# Mutating a minibinder against a VCBS repeat-containing protein

The target is a VCBS repeat-containing protein from Adineta steineri.

Target sequence: MLAVADVNSDNLPDIIVANYGSNNVGVLLNGGSGTFLAQTTYTTDTNPYSVAVADVNSDGKLDIVVANYGSNDVGVLLNAGTGTFLAQTIYASGTNPYSTAVADVNSDSKPDIIVANYGSNDVGVLIQC

Starting binder sequence: SERYRVSLKRVLAIIASLKEGEEREVRSADGSLRMRLRKVRRGDRVYARMRLEGPKVRRVEVDLPIPPPPQ

Predicted structure:
Amino acid sequence: MLAVADVNSDNLPDIIVANYGSNNVGVLLNGGSGTFLAQTTYTTDTNPYSVAVADVNSDGKLDIVVANYGSNDVGVLLNAGTGTFLAQTIYASGTNPYSTAVADVNSDSKPDIIVANYGSNDVGVLIQC
Amino acid sequence: SERYRVSLKRVLAIIASLKEGEEREVRSADGSLRMRLRKVRRGDRVYARMRLEGPKVRRVEVDLPIPPPPQ
């Protein structure tokens, strides 16, 4: 699955794609006029199935959350501020996560990650500290 | 780590059966998190719109994509 969001603050929506077989996330920055720049890839854990884009550390920059179906974890790639991303931080999930979303479940901007786990048959909420 | 868990099969069954404007509630396994579900379509994608409420959770709304299962 893919996501669309402005990750470099240029008001043009960019494409973020989970490259399932290649174990990376691709970022295609929007070049305008219906064109996209060449994909930059960021290493994930095994078999990324879907991505969500949201500000997960409340720094005002959109980050990437990836469901790593094969390795049973969720990766978070923080935005370095220009549409480039830092190496992922891994969080354990249930078995075979295949969908994820981000929500601020407390009132003071500590967003949490919601994960649908196909293998363990649950939807879980990952609470950040 | 994950704190609240809801049956995925139950969520998927509810989303498959919901009509436009309908809402249905499920709870986490320990009963502490309430999840109210609506069906949302955006283009060719289906989302579970989840309204969450619990002791450490203010009322929030999030759309979770419902992708096809992997092979």

All structures and binding effects described here come from a predictive model, and none has been measured in a laboratory.

## Candidate 1

Problem: What does A29->Y/P67->L do to the starting binder?

Solution: It is predicted to improve binding and becomes the running best. Binder loop residue A29 has no stable partner, whereas tyrosine reaches the backbone of target N121 with a hydrogen bond. In another loop, L67 rests against target M1, Y49, Y98 and S99, as proline did. The new bond or a better hydrophobic fit could explain the gain, but neither mutation is tested alone.

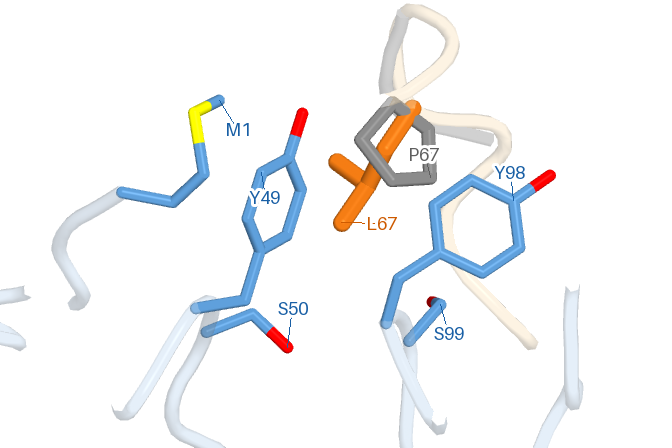
P67->L beside target M1, Y49, Y98 and S99, with the old side chain gray, the new one orange and target residues blue. Each close-up shows one of several predicted models, with close polar atoms joined by dashes; the description keeps to bonds found in a majority of the models.

## Candidate 2

Problem: How does the running best respond to K9->M/L64->T?

Solution: The pair is computed to be unfavorable and is dropped. In the binder's first helix, M9 keeps lysine's contacts with target N121. On the fifth strand, T64 gives up leucine's packing against target S99 and T100 and meets A101 instead, making this smaller, more polar residue the likelier cause.

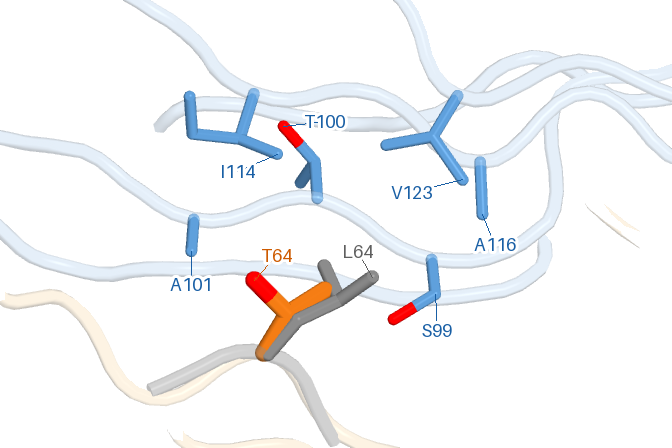
L64->T with target S99, T100, A101 and I114.

## Candidate 3

Problem: Does K9->R on its own make a difference?

Solution: It is predicted to be harmless but no real help, so the running best stays. Arginine retains the positive charge, lies against target N121 and hydrogen-bonds to it through the binder's backbone, just as lysine does.

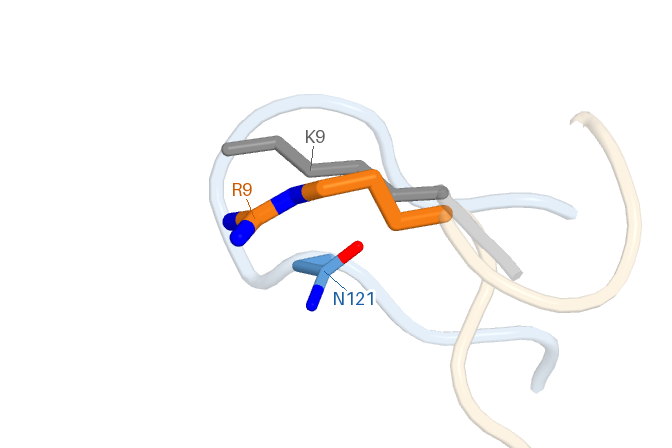
K9->R next to target N121.

## Candidate 4

Problem: What follows from M50->K/E61->I/L67->I?

Solution: The set is predicted to impair binding greatly and is discarded. On the binder's fourth strand, M50 lies against target I114, while lysine only grazes target V123. A charge plausibly suits this hydrophobic patch poorly, though that is not isolated. Binder position 61 stays marginal, I67 keeps leucine's partners, and Y29 loses its bond to target N121.

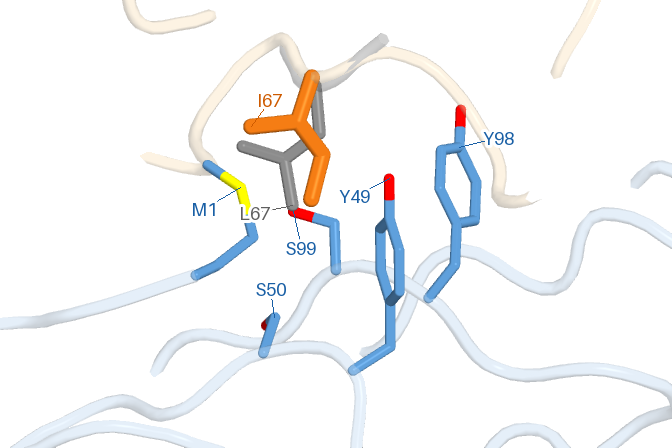
L67->I among target M1, Y49, Y98 and S99.

## Candidate 5

Problem: How does S1->A/R58->Y/L67->S compare with the running best?

Solution: It is inferior by the score and is not kept. Binder position 1 remains peripheral, and Y58 finds no lasting partner. Serine at 67 merely brushes target M1 and Y98, where leucine covered these along with Y49 and S99. Uncovering that largely hydrophobic surface may contribute to the decline.

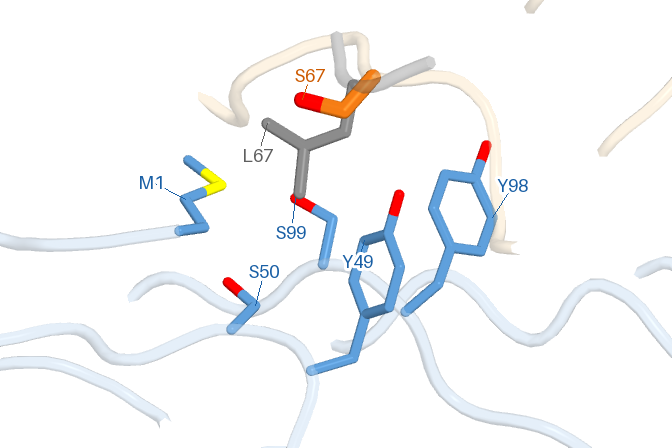
L67->S facing target M1, Y49, Y98 and S99.

## Candidate 6

Problem: What happens with L8->M/L33->V/P70->E?

Solution: The combination is predicted to be severely damaging and is rejected. Beforehand, binder L8 nestles among target Y98, N121, D122 and V123, L33 skims V125, and P70 sits against Y49, Y69, Y98 and Y118. The mutated binder cannot be placed reliably, so its contacts are unknown. Reshaping position 8 or bringing a charge to the target's tyrosines are both possible causes.

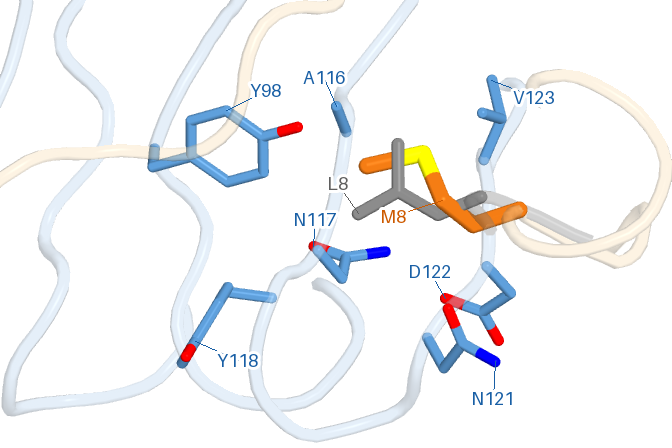
L8->M with target Y98, Y118, N121, D122 and V123.

## Candidate 7

Problem: What is the effect of E2->Y/K9->R/G54->A?

Solution: It is computed to be favorable, and all three mutations enter the running best. On the binder's first strand, E2 leans only on target L126. Tyrosine extends over target D122, G124, V125 and L126, and hydrogen-bonds to N117, D122 and the backbone of G124, although binder Y4 loses its backbone bond to V125. R9 keeps the same contacts and was neutral alone, and position 54 has no steady partner before or after. Y2, with its broad ring and hydroxyl, is therefore the likeliest contributor, though this is unproven.

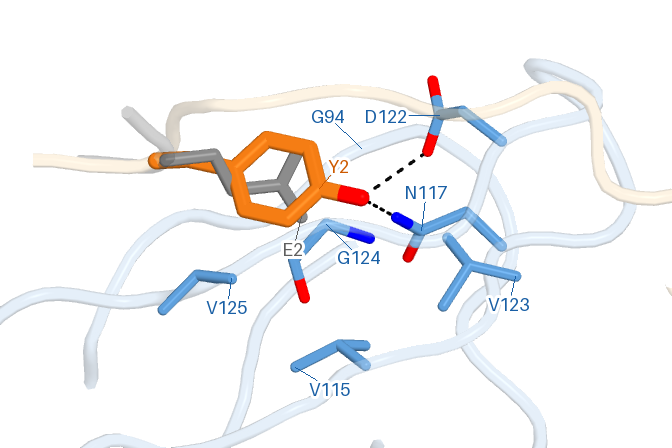
E2->Y near target N117, D122, G124 and V125.

## Candidate 8

Problem: Where does S7->K/L8->Y/R9->I lead?

Solution: It is predicted to be harmful and is set aside. The binder shifts on the target. L8 and R9 had both bonded to target N121; now K7 and I9 pair with the backbones of target V125 and V123, and Y8 lies on D122 and G124. Binder Y2 loses its bonds to target N117 and D122. Tyrosine may be too bulky for leucine's site, but its neighbors change too.

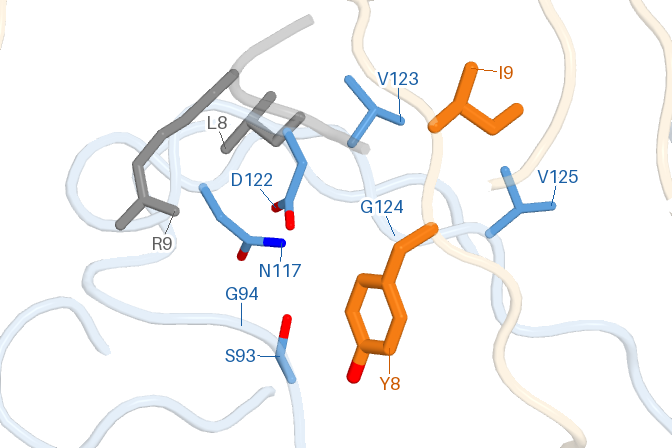
L8->Y/R9->I with target D122, V123, G124 and V125, the old binder laid onto the new pose.

## Candidate 9

Problem: How does the single mutation R58->T fare?

Solution: It is predicted to impair binding, so arginine stays. In this binder loop, R58 only grazes target S109, and threonine makes no steady contact. So small a difference does not readily explain the result.

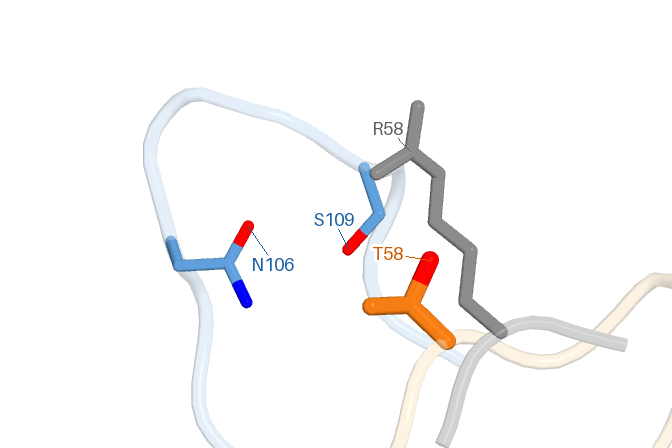
R58->T near target N106 and S109.

## Candidate 10

Problem: What comes of M50->F/E61->L, on the binder's fourth and fifth strands?

Solution: By the score this candidate is inferior, and it is not retained. Binder M50 now rests on target V123, which phenylalanine scarcely touches. L61 lacks the backbone hydrogen bond that E61 makes with target D104. The rigid ring may fit less well than flexible methionine, or the lost bond may matter more.

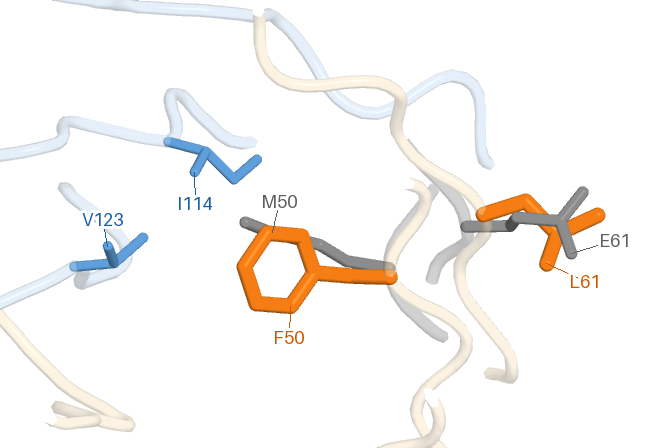
M50->F/E61->L with target I114 and V123.

## Candidate 11

Problem: What does V57->A change?

Solution: It is predicted to be advantageous and joins the running best. Valine in this binder loop hardly reaches target I127, whereas alanine settles against N106. Binder Y4 gains contact with target V105, M50 with I114, and the R58 backbone bonds to S107, while some contacts with target N121 and A101 go. The smaller side chain seems to let the loop seat more closely.

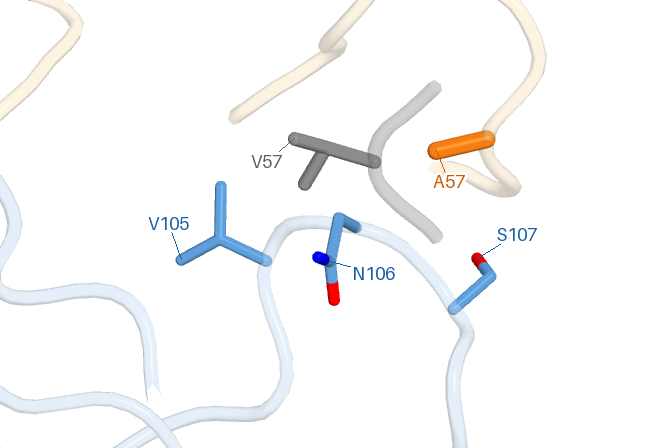
V57->A beside target V105, N106 and S107, the old binder laid onto the new pose.

## Candidate 12

Problem: How does the binder take Y4->L/V6->L/P70->I?

Solution: These loop mutations are computed to be highly unfavorable and are dropped. Binder Y4 spans target V105, V125 and I127, but leucine reaches only V125. L6 preserves the backbone bond to target V123, and I70 keeps target Y49 and Y69 while losing Y20. Binder M50 and A57 also lose their packing. Reduced surface coverage is a plausible shared cause.

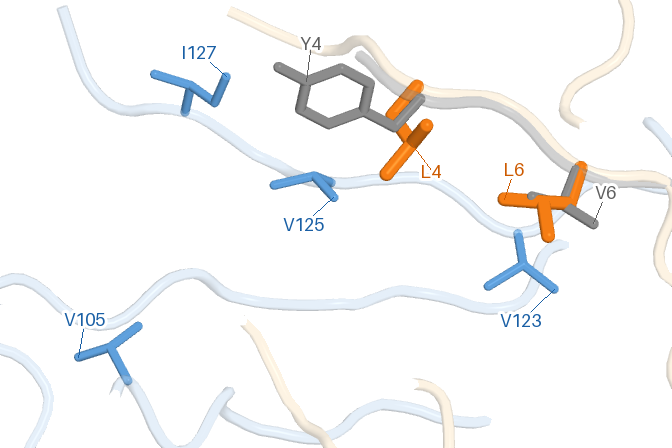
Y4->L/V6->L with target V105, V123, V125 and I127.

## Candidate 13

Problem: What results from S1->T/V6->Q?

Solution: The pair is predicted to be very harmful and is not adopted. The backbone pairing slips along the target: binder position 1 moves from target I127 to C129, and position 6 from V123 to V125. Binder Y2 loses its bonds to target N117, D122 and G124. This suggests that the alignment of the paired strands matters, though either mutation could trigger the slip.

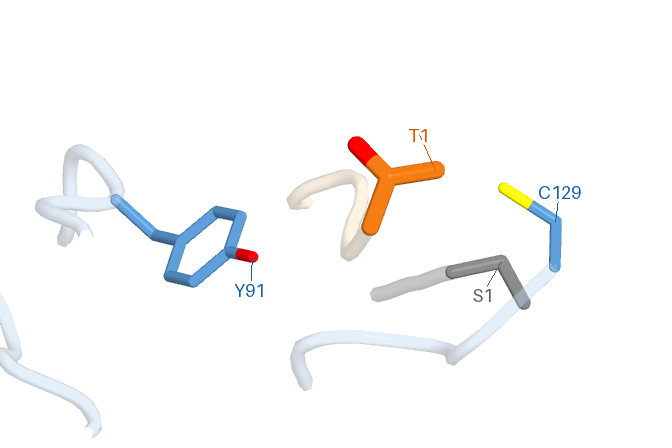
S1->T near target Y91 and C129, the old binder laid onto the new pose.

## Candidate 14

Problem: What does L64->Q do on the binder's fifth strand?

Solution: It is predicted to impair binding sharply, so leucine remains. Leucine lies against target S99 and T100; glutamine hydrogen-bonds to S99 and touches T100 and I114. Farther off, binder Y2 loses bonds to target D122 and G124. Burying an amide means stripping away its water, and the new bonds probably fail to repay that cost. The earlier threonine result also fits a preference for a nonpolar residue here.

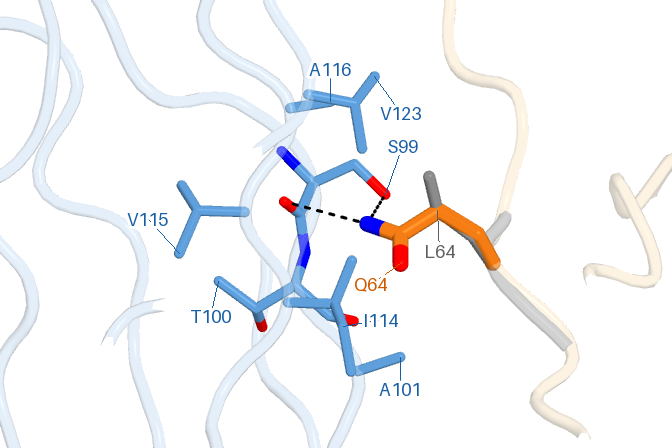
L64->Q among target S99, T100, A101 and I114.

## Candidate 15

Problem: Where does S1->F/V6->I/A57->R stand against the running best?

Solution: It is far inferior by the score and is discarded. Binder F1 loses serine's backbone bond to target I127, and R57 gives up alanine's fit against target N106, consistent with that loop preferring a small residue. I6 keeps its backbone bond and adds packing on target V123, but binder Y2 and Y4 both lose contacts. No single mutation can be blamed.

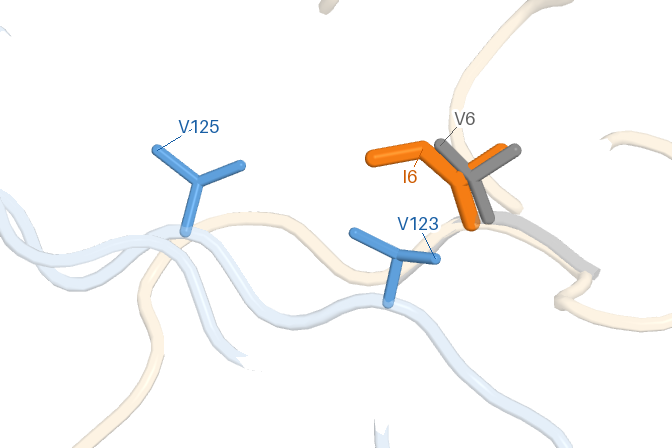
V6->I beside target V123 and V125.

## Candidate 16

Problem: Does P68->L alter the picture?

Solution: It is predicted to be tolerated, with no clear gain, and the running best is unchanged. Both residues in this binder loop hydrogen-bond to target Y49 through the backbone, which may be why the swap matters little.

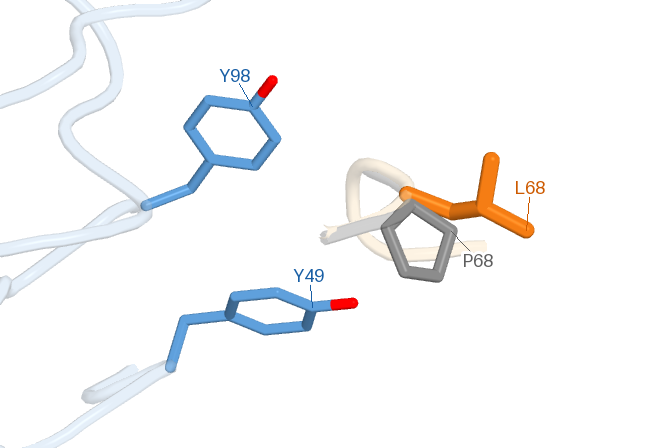
P68->L with target Y49 and Y98.

## Candidate 17

Problem: What about I66->M in the same loop?

Solution: The mutation is computed to be neutral and is not carried forward. Neither side chain steadily engages the target, and a new contact between binder L52 and target I114 brings no evident benefit.

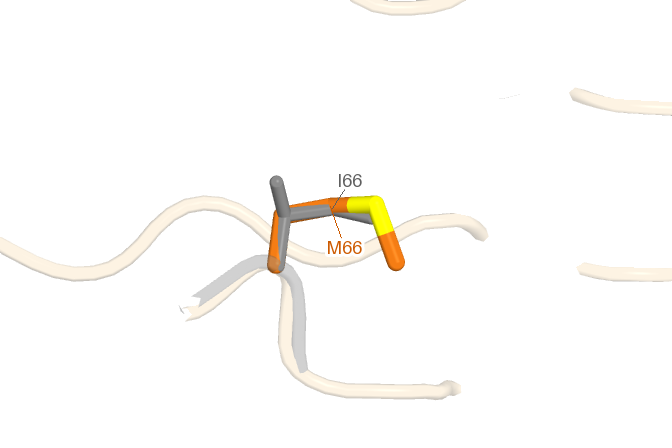
I66->M, with no target residue close enough to be drawn.

## Candidate 18

Problem: How does R58->F/V62->F turn out?

Solution: It is predicted to be strongly damaging and is rejected. Binder F58 trades a backbone bond to target S107 for packing on V105 and N106. On the fifth strand, F62 keeps valine's partners, target A103 and I114, and adds V105. Meanwhile binder Y4, M50 and A57 lose their hold on target V105, I114 and N106, respectively. The rings appear to displace existing contacts.

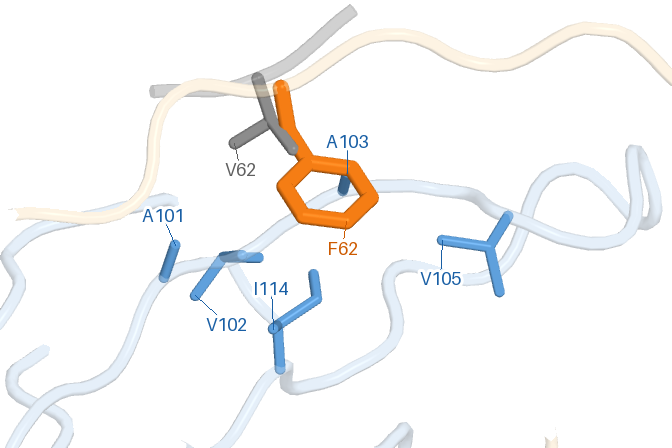
V62->F near target A103, V105 and I114.

## The resulting design

The overall best is candidate 11, which carries E2->Y/K9->R/A29->Y/G54->A/V57->A/P67->L. It is far superior to the start by the score, and its interface is predicted with confidence.

Final binder sequence: SYRYRVSLRRVLAIIASLKEGEEREVRSYDGSLRMRLRKVRRGDRVYARMRLEAPKARRVEVDLPILPPPQ

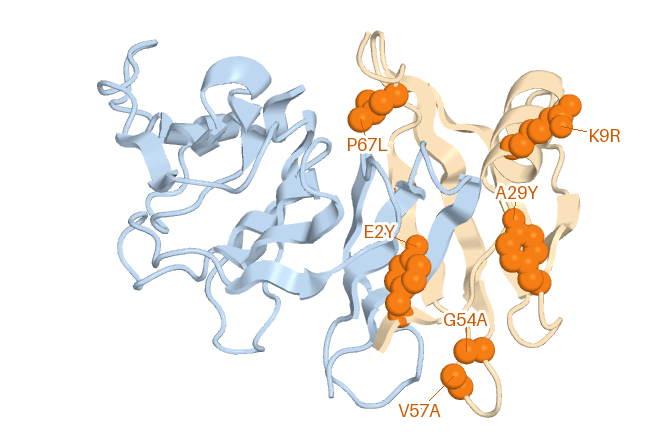
The whole final complex, with the target pale blue, the binder pale orange and side chains that differ from the start as orange spheres.

## What does this target want from a binder?

The predictions favor backbone pairing of binder positions 1, 3, 6 and 8 with target I127, V125, V123 and N121. Along this stretch, the favored binder has a tyrosine at 2 that both packs and hydrogen-bonds, an aromatic Y4 across hydrophobic residues, R5 in a salt bridge with target D122, and leucine at 8. Nearby, binder Y29 bonds to target N121.

They also favor moderately sized nonpolar side chains: binder M50 and V62 at target I114, L64 at S99 and T100, and L67 and P70 against the target's tyrosines. Single mutations support leucine at 64, a small alanine at 57 and arginine at 58; the other preferences are inferred from contacts or combined mutations. Binder positions 9, 66 and 68 tolerate the single swaps tried.

The predictions argue against polar residues at binder position 64 and, less certainly, against charges at 50 or 70, bulky replacements at 8, 57 or 62, and mutations that shift the strand pairing. An added hydrogen bond or larger ring is not expected to help when it costs established contacts elsewhere.